Biochemist: The target is a tail chaperonin from Bacillaceae.

Target sequence: MAKRFEKEEAFTENAQEETSVVKVGDKFDEDDVSKAEQEIFPGGPTYNELEKWKSMYAGEVYLTEFDEENIFVWRPIKRKEYKDIAKIPNADNFYKEERICEKAVLFPANYGFMQMTNGKAGIPTLLHELVLEKSGFAAKTGAMRLS

Starting minibinder: SLSTEELVRAAFVRELREAGEDDLAAEVARGETGDPALRPYRELLEALRAAEANGGSVRDVLAENAIVLIGPSSRRQIFVWHLARKAMRRVARQ

The structures, and every verdict on whether binding rises, falls or holds, are computed rather than measured.

Suppose the first candidate carries R76Y. What happens to binding?

Structural biologist: Predicted binding drops sharply. The binder's helical Arg76 only grazes target Glu30, yet with tyrosine there is no reliable bound arrangement. So faint a contact doesn't explain the loss. The starting design remains the parent.

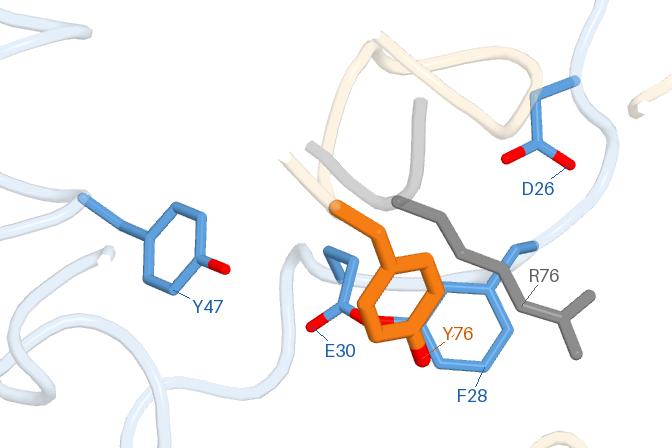
R76Y overlaid on the parent's pose near target Phe28, Glu30 and Tyr47, with the old side chain gray, the new orange and target residues blue. Only one of the repeated predictions is pictured each time, with dashes for its possible hydrogen bonds; some don't hold up in repeat predictions, and the text doesn't count them.

Biochemist: Is E64L with N65K an improvement?

Structural biologist: No, a large predicted regression, so both are dropped. Neither binder residue, Glu64 in a helix or Asn65 in the following loop, holds a steady target contact, and the candidate cannot be placed with confidence. The damage may be indirect, through the binder's local shape.

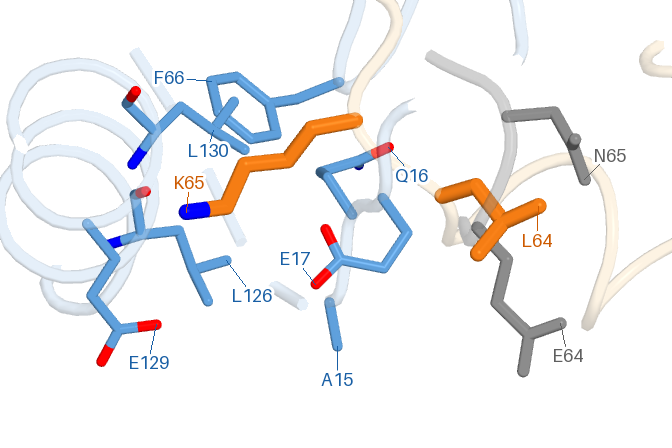
E64L and N65K overlaid on the parent's pose near target Glu17, Phe66 and Leu130.

Biochemist: How would you classify binding with I67T: increased, decreased or unchanged?

Structural biologist: Greatly increased, by prediction. In the binder's strand, Ile67 rests against target Tyr62 and Leu130. Threonine keeps the first contact, gives up the second and hydrogen-bonds to target Thr64. The binder shifts, bringing its Val68 against target Leu63. Threonine probably suits because it retains a branched, strand-friendly shape while adding a hydroxyl. This becomes the parent.

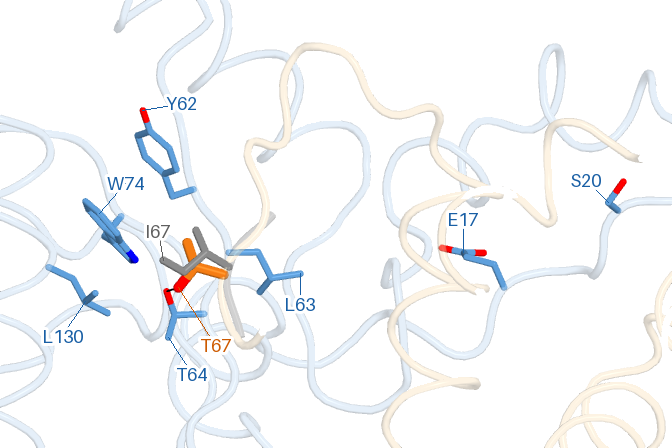
I67T beside target Tyr62, Thr64 and Leu130.

Biochemist: Would I70F with R85H count as affinity maturation?

Structural biologist: No, it badly erodes predicted affinity, and the parent stands. The binder's loop residue Ile70 nestles among target Leu50, Lys54, Val61, Tyr62, Leu63 and Val73. Phenylalanine loses the last three as the pose shifts, perhaps through excess bulk. Binder His85 still touches target Glu65, but without arginine's salt bridge or hydrogen bond to the backbone. Either edit could be responsible.

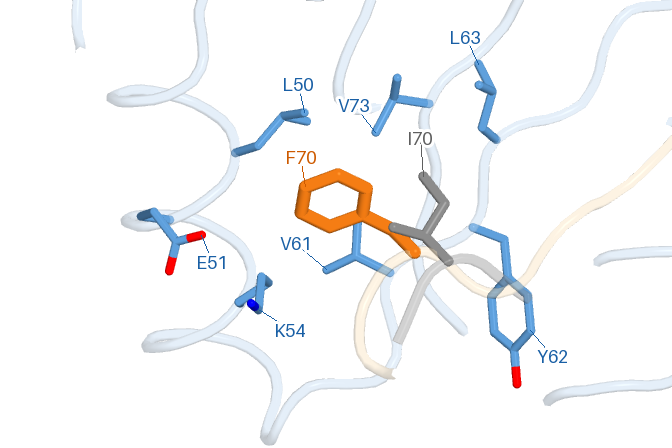
I70F among target Leu50, Val61, Leu63 and Val73.

Biochemist: Do R75P and F79L together gain affinity?

Structural biologist: Yes, modelled affinity improves, and both carry forward. Binder Pro75 lies against target Tyr47 as arginine did, while Leu79, like phenylalanine, only brushes target Ile40 and Phe41. Binder Ser73 gains a backbone hydrogen bond to target Lys54. Proline may steady the start of the helix, but neither edit can be credited alone.

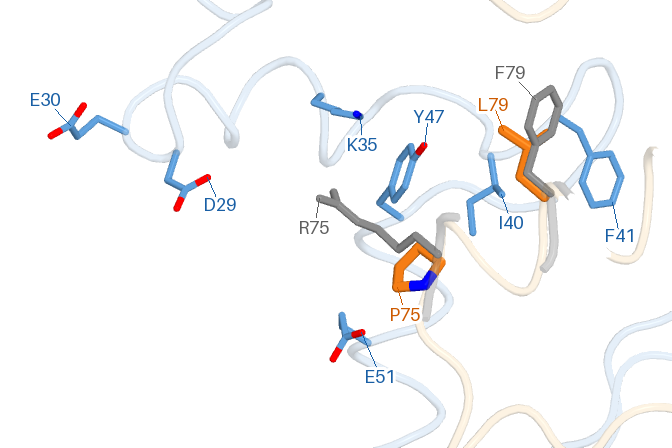
R75P and F79L near target Ile40, Phe41 and Tyr47.

Biochemist: L69D plus S73M: good idea or bad for binding?

Structural biologist: Good, as predicted affinity rises, making this the parent. On the binder's strand, Asp69 keeps leucine's contact with target Tyr62 but loses Glu60. In the binder's loop, Met73 preserves serine's backbone bond to target Lys54.

The pose shifts, and the backbones of binder Ile70 and Gly71 now bond to that lysine too, with Gly71 also pairing with target Val61. Binder Val68 and Ile70 lose some packing. The added hydrogen bonds may outweigh that, though which edit brings them is unclear.

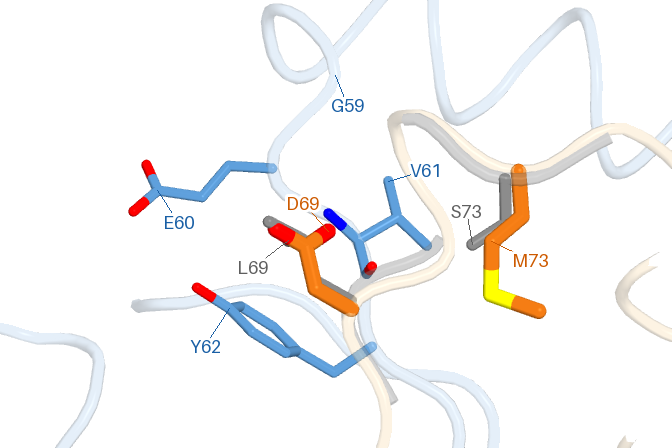
L69D and S73M with target Glu60, Val61 and Tyr62.

Biochemist: What happens if G71H and P75L go in?

Structural biologist: Computed binding stays put, as does the parent. Binder His71 loses glycine's backbone bond to target Val61, but bonds to target Gly59 and leans on Lys54, Ala58 and Gly59. Binder Leu75 keeps target Tyr47 and exchanges Ile40 for Leu50 and Glu51, while binder Ile70 and Ile78 lose hold of that Leu50. Gains and losses seem to cancel.

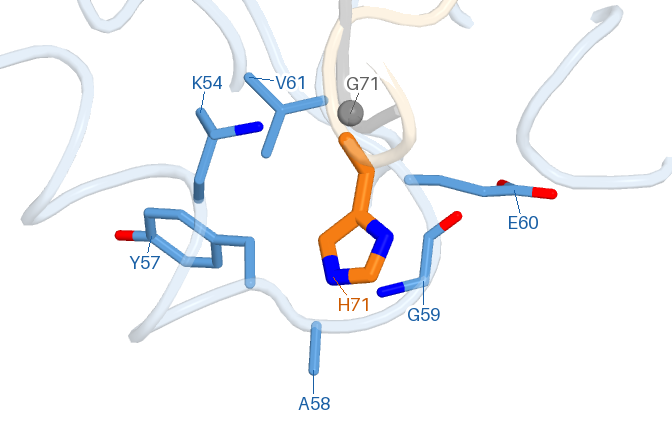
G71H near target Lys54, Ala58, Gly59 and Val61.

Biochemist: Does R89Q improve on the parent?

Structural biologist: No, predicted binding is neither better nor worse, so arginine stays. The binder's helical Arg89 forms salt bridges with target Glu65 and Glu68, whereas glutamine merely skims target Asp67 and Glu68. Those bridges may add little, as is common when water competes for the charges.

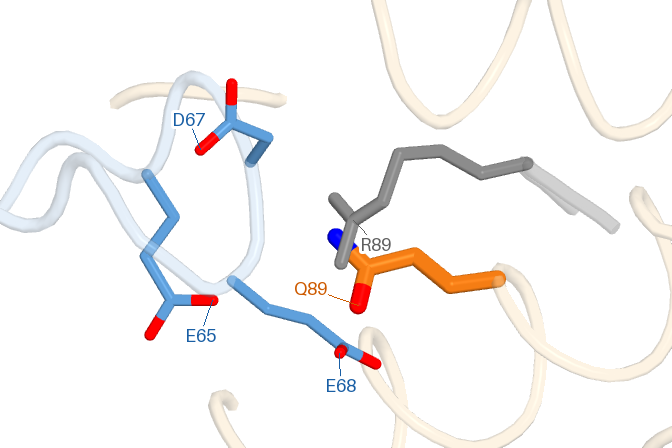
R89Q near target Glu65, Asp67 and Glu68.

Biochemist: And R85K: is binding increased, decreased or unchanged?

Structural biologist: Essentially unchanged in the prediction, and the edit is left out. Binder Arg85 lies along target Glu65, pairing with its charge and bonding to its backbone. Lysine hardly reaches it. That tolerance hints that I70F drove the earlier loss alongside R85H, although lysine retains a charge that histidine largely lacks.

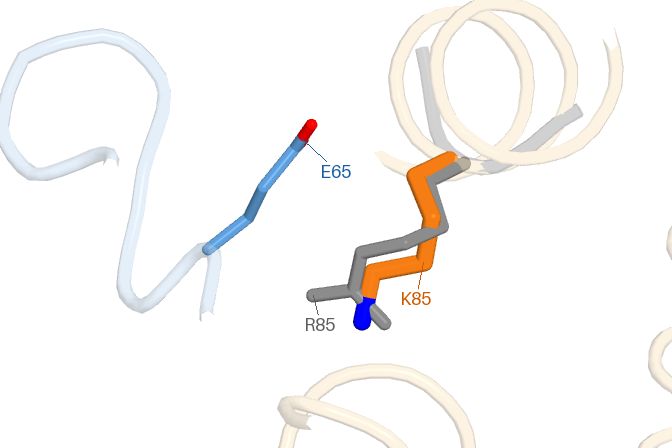
R85K beside target Glu65.

Biochemist: Would H82I with R93H mature affinity?

Structural biologist: No, expected affinity stays flat, and the parent is kept. On the binder's helix, Ile82 maintains histidine's contact with target Phe41 but cannot hydrogen-bond to target Glu65. Binder His93 loses arginine's salt bridge to target Glu68. Both polar links look dispensable, unless binder Val68, again touching target Leu63, compensates.

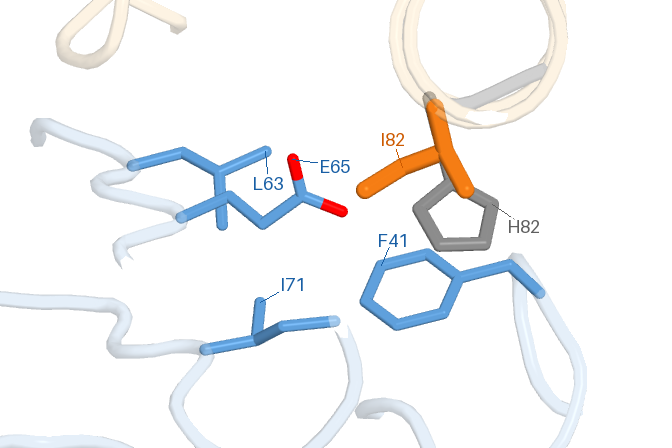
H82I near target Phe41, Glu65 and Ile71.

Biochemist: Is E21Q with H82M a gain in affinity?

Structural biologist: No, modelled affinity is about the same, and neither is retained. Binder loop position 21 has no lasting target contact either way. Binder Met82 gives up the hydrogen bond to target Glu65 and touches target Ile71 as well as Phe41. Again, a hydrophobic side chain seems sufficient here.

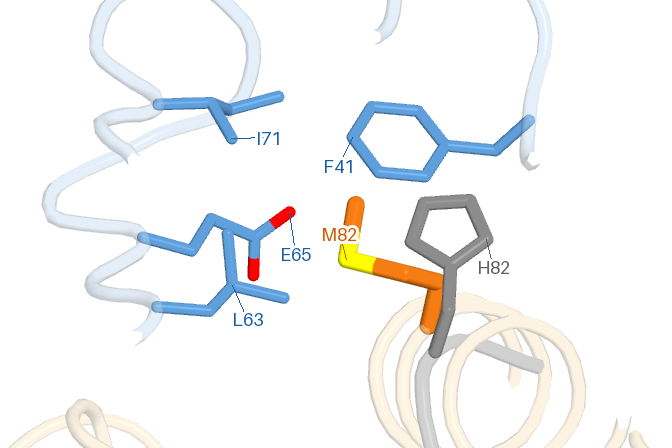
H82M near target Phe41, Glu65 and Ile71.

Biochemist: L79I: good or bad for binding?

Structural biologist: Neither, really. Predicted binding holds steady, so leucine stays. This helical binder side chain switches from target Phe41 to Ile40, and a few contacts elsewhere lapse. That hydrophobic patch apparently accepts either shape.

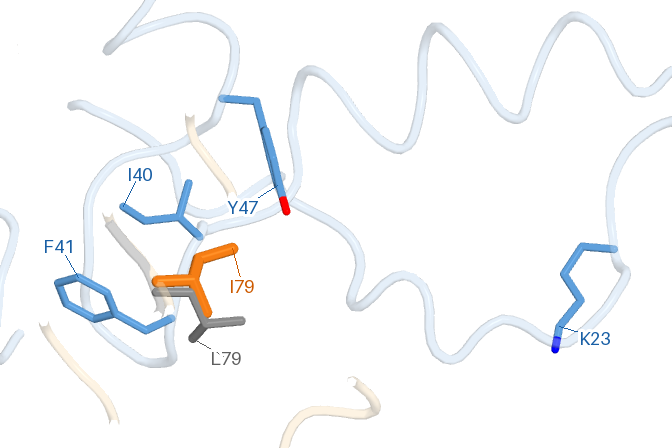
L79I beside target Ile40 and Phe41.

Biochemist: Say E21W and I70Q are introduced. What does binding do?

Structural biologist: It is predicted to fall steeply, and the parent stands. Binder Trp21 reaches target Phe28, where glutamate had no steady partner. Binder Gln70 keeps isoleucine's contacts, but neighbouring Gly71 loses its backbone bonds to target Lys54 and Val61. A polar amide probably sits poorly in this hydrophobic site, though tryptophan could share the blame.

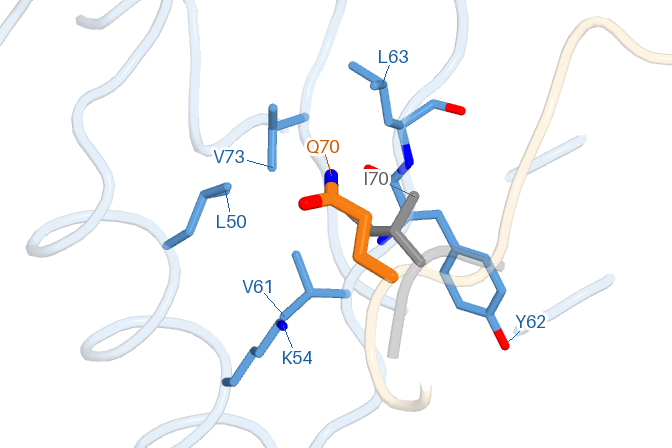
I70Q among target Leu50, Lys54, Val61 and Leu63.

Biochemist: Is G71A with P75F an improvement?

Structural biologist: No, predicted binding is about level, so neither carries forward. Binder Ala71 touches target Gly59 but loses glycine's bond to target Val61. Binder Phe75 keeps target Tyr47 and trades Ile40 for Leu50 and Glu51, while binder Ile70 and Ile78 lose some packing. It looks like another even exchange.

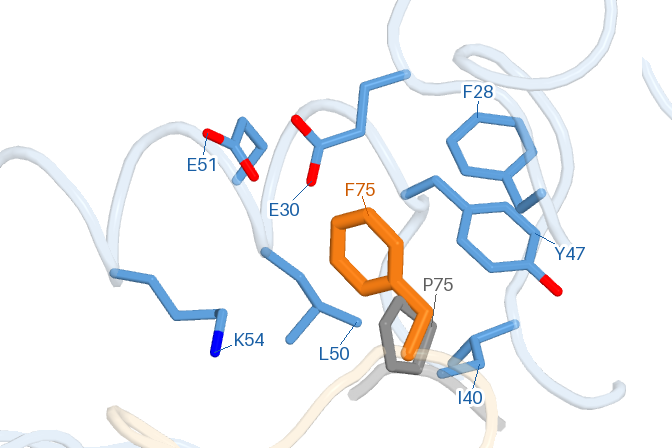
P75F near target Tyr47, Leu50 and Glu51.

Biochemist: With I70Q and M73W, is binding increased, decreased or unchanged?

Structural biologist: Greatly decreased, as computed, so neither is kept. Binder Trp73 preserves methionine's backbone bond to target Lys54, and binder Gln70 touches the same residues as isoleucine, but the adjacent Gly71 again loses its bonds to target Lys54 and Val61. New contacts from binder Val68, Leu79 and Arg89 apparently fail to compensate. The repeated loss points to I70Q, although it never appears alone.

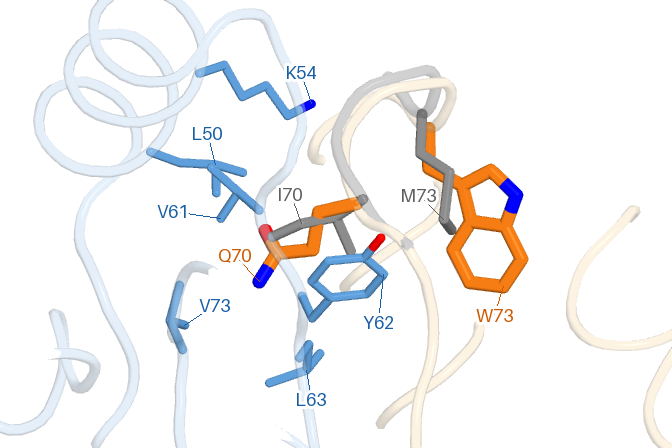
I70Q and M73W with target Leu50, Lys54 and Val61.

Biochemist: Which candidate ranks best overall?

Structural biologist: The one carrying I67T, L69D, S73M, R75P and F79L, predicted to bind far better than the start.

Its sequence: SLSTEELVRAAFVRELREAGEDDLAAEVARGETGDPALRPYRELLEALRAAEANGGSVRDVLAENATVDIGPMSPRQILVWHLARKAMRRVARQ

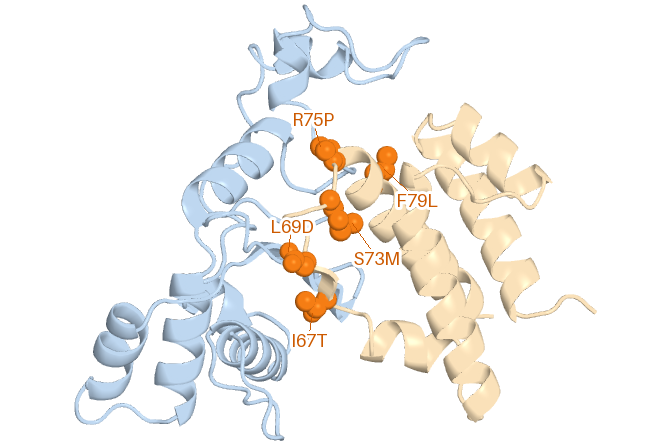
The final complex, with the target pale blue, the binder pale orange and side chains that differ from the start as orange spheres.

Biochemist: So what does this target want from a binder?

Structural biologist: The predictions favor a strand and flanking loops that pair backbones with target Val61, Leu63 and Glu65 and offer hydrogen bonds to target Lys54. On the binder, they favor threonine at 67, reaching target Thr64, and a branched hydrophobic isoleucine at 70.

The binder's helix covers target Ile40, Phe41 and Tyr47 through positions 75, 78, 79 and 82, with several nonpolar options tolerated at 75, 79 and 82. Its arginines at 85, 89 and 93 meet target Glu65 and Glu68, though each seems individually replaceable. The predictions argue against tyrosine at binder position 76, the E64L and N65K pair and, judging from paired edits, polar or bulky aromatic side chains at 70.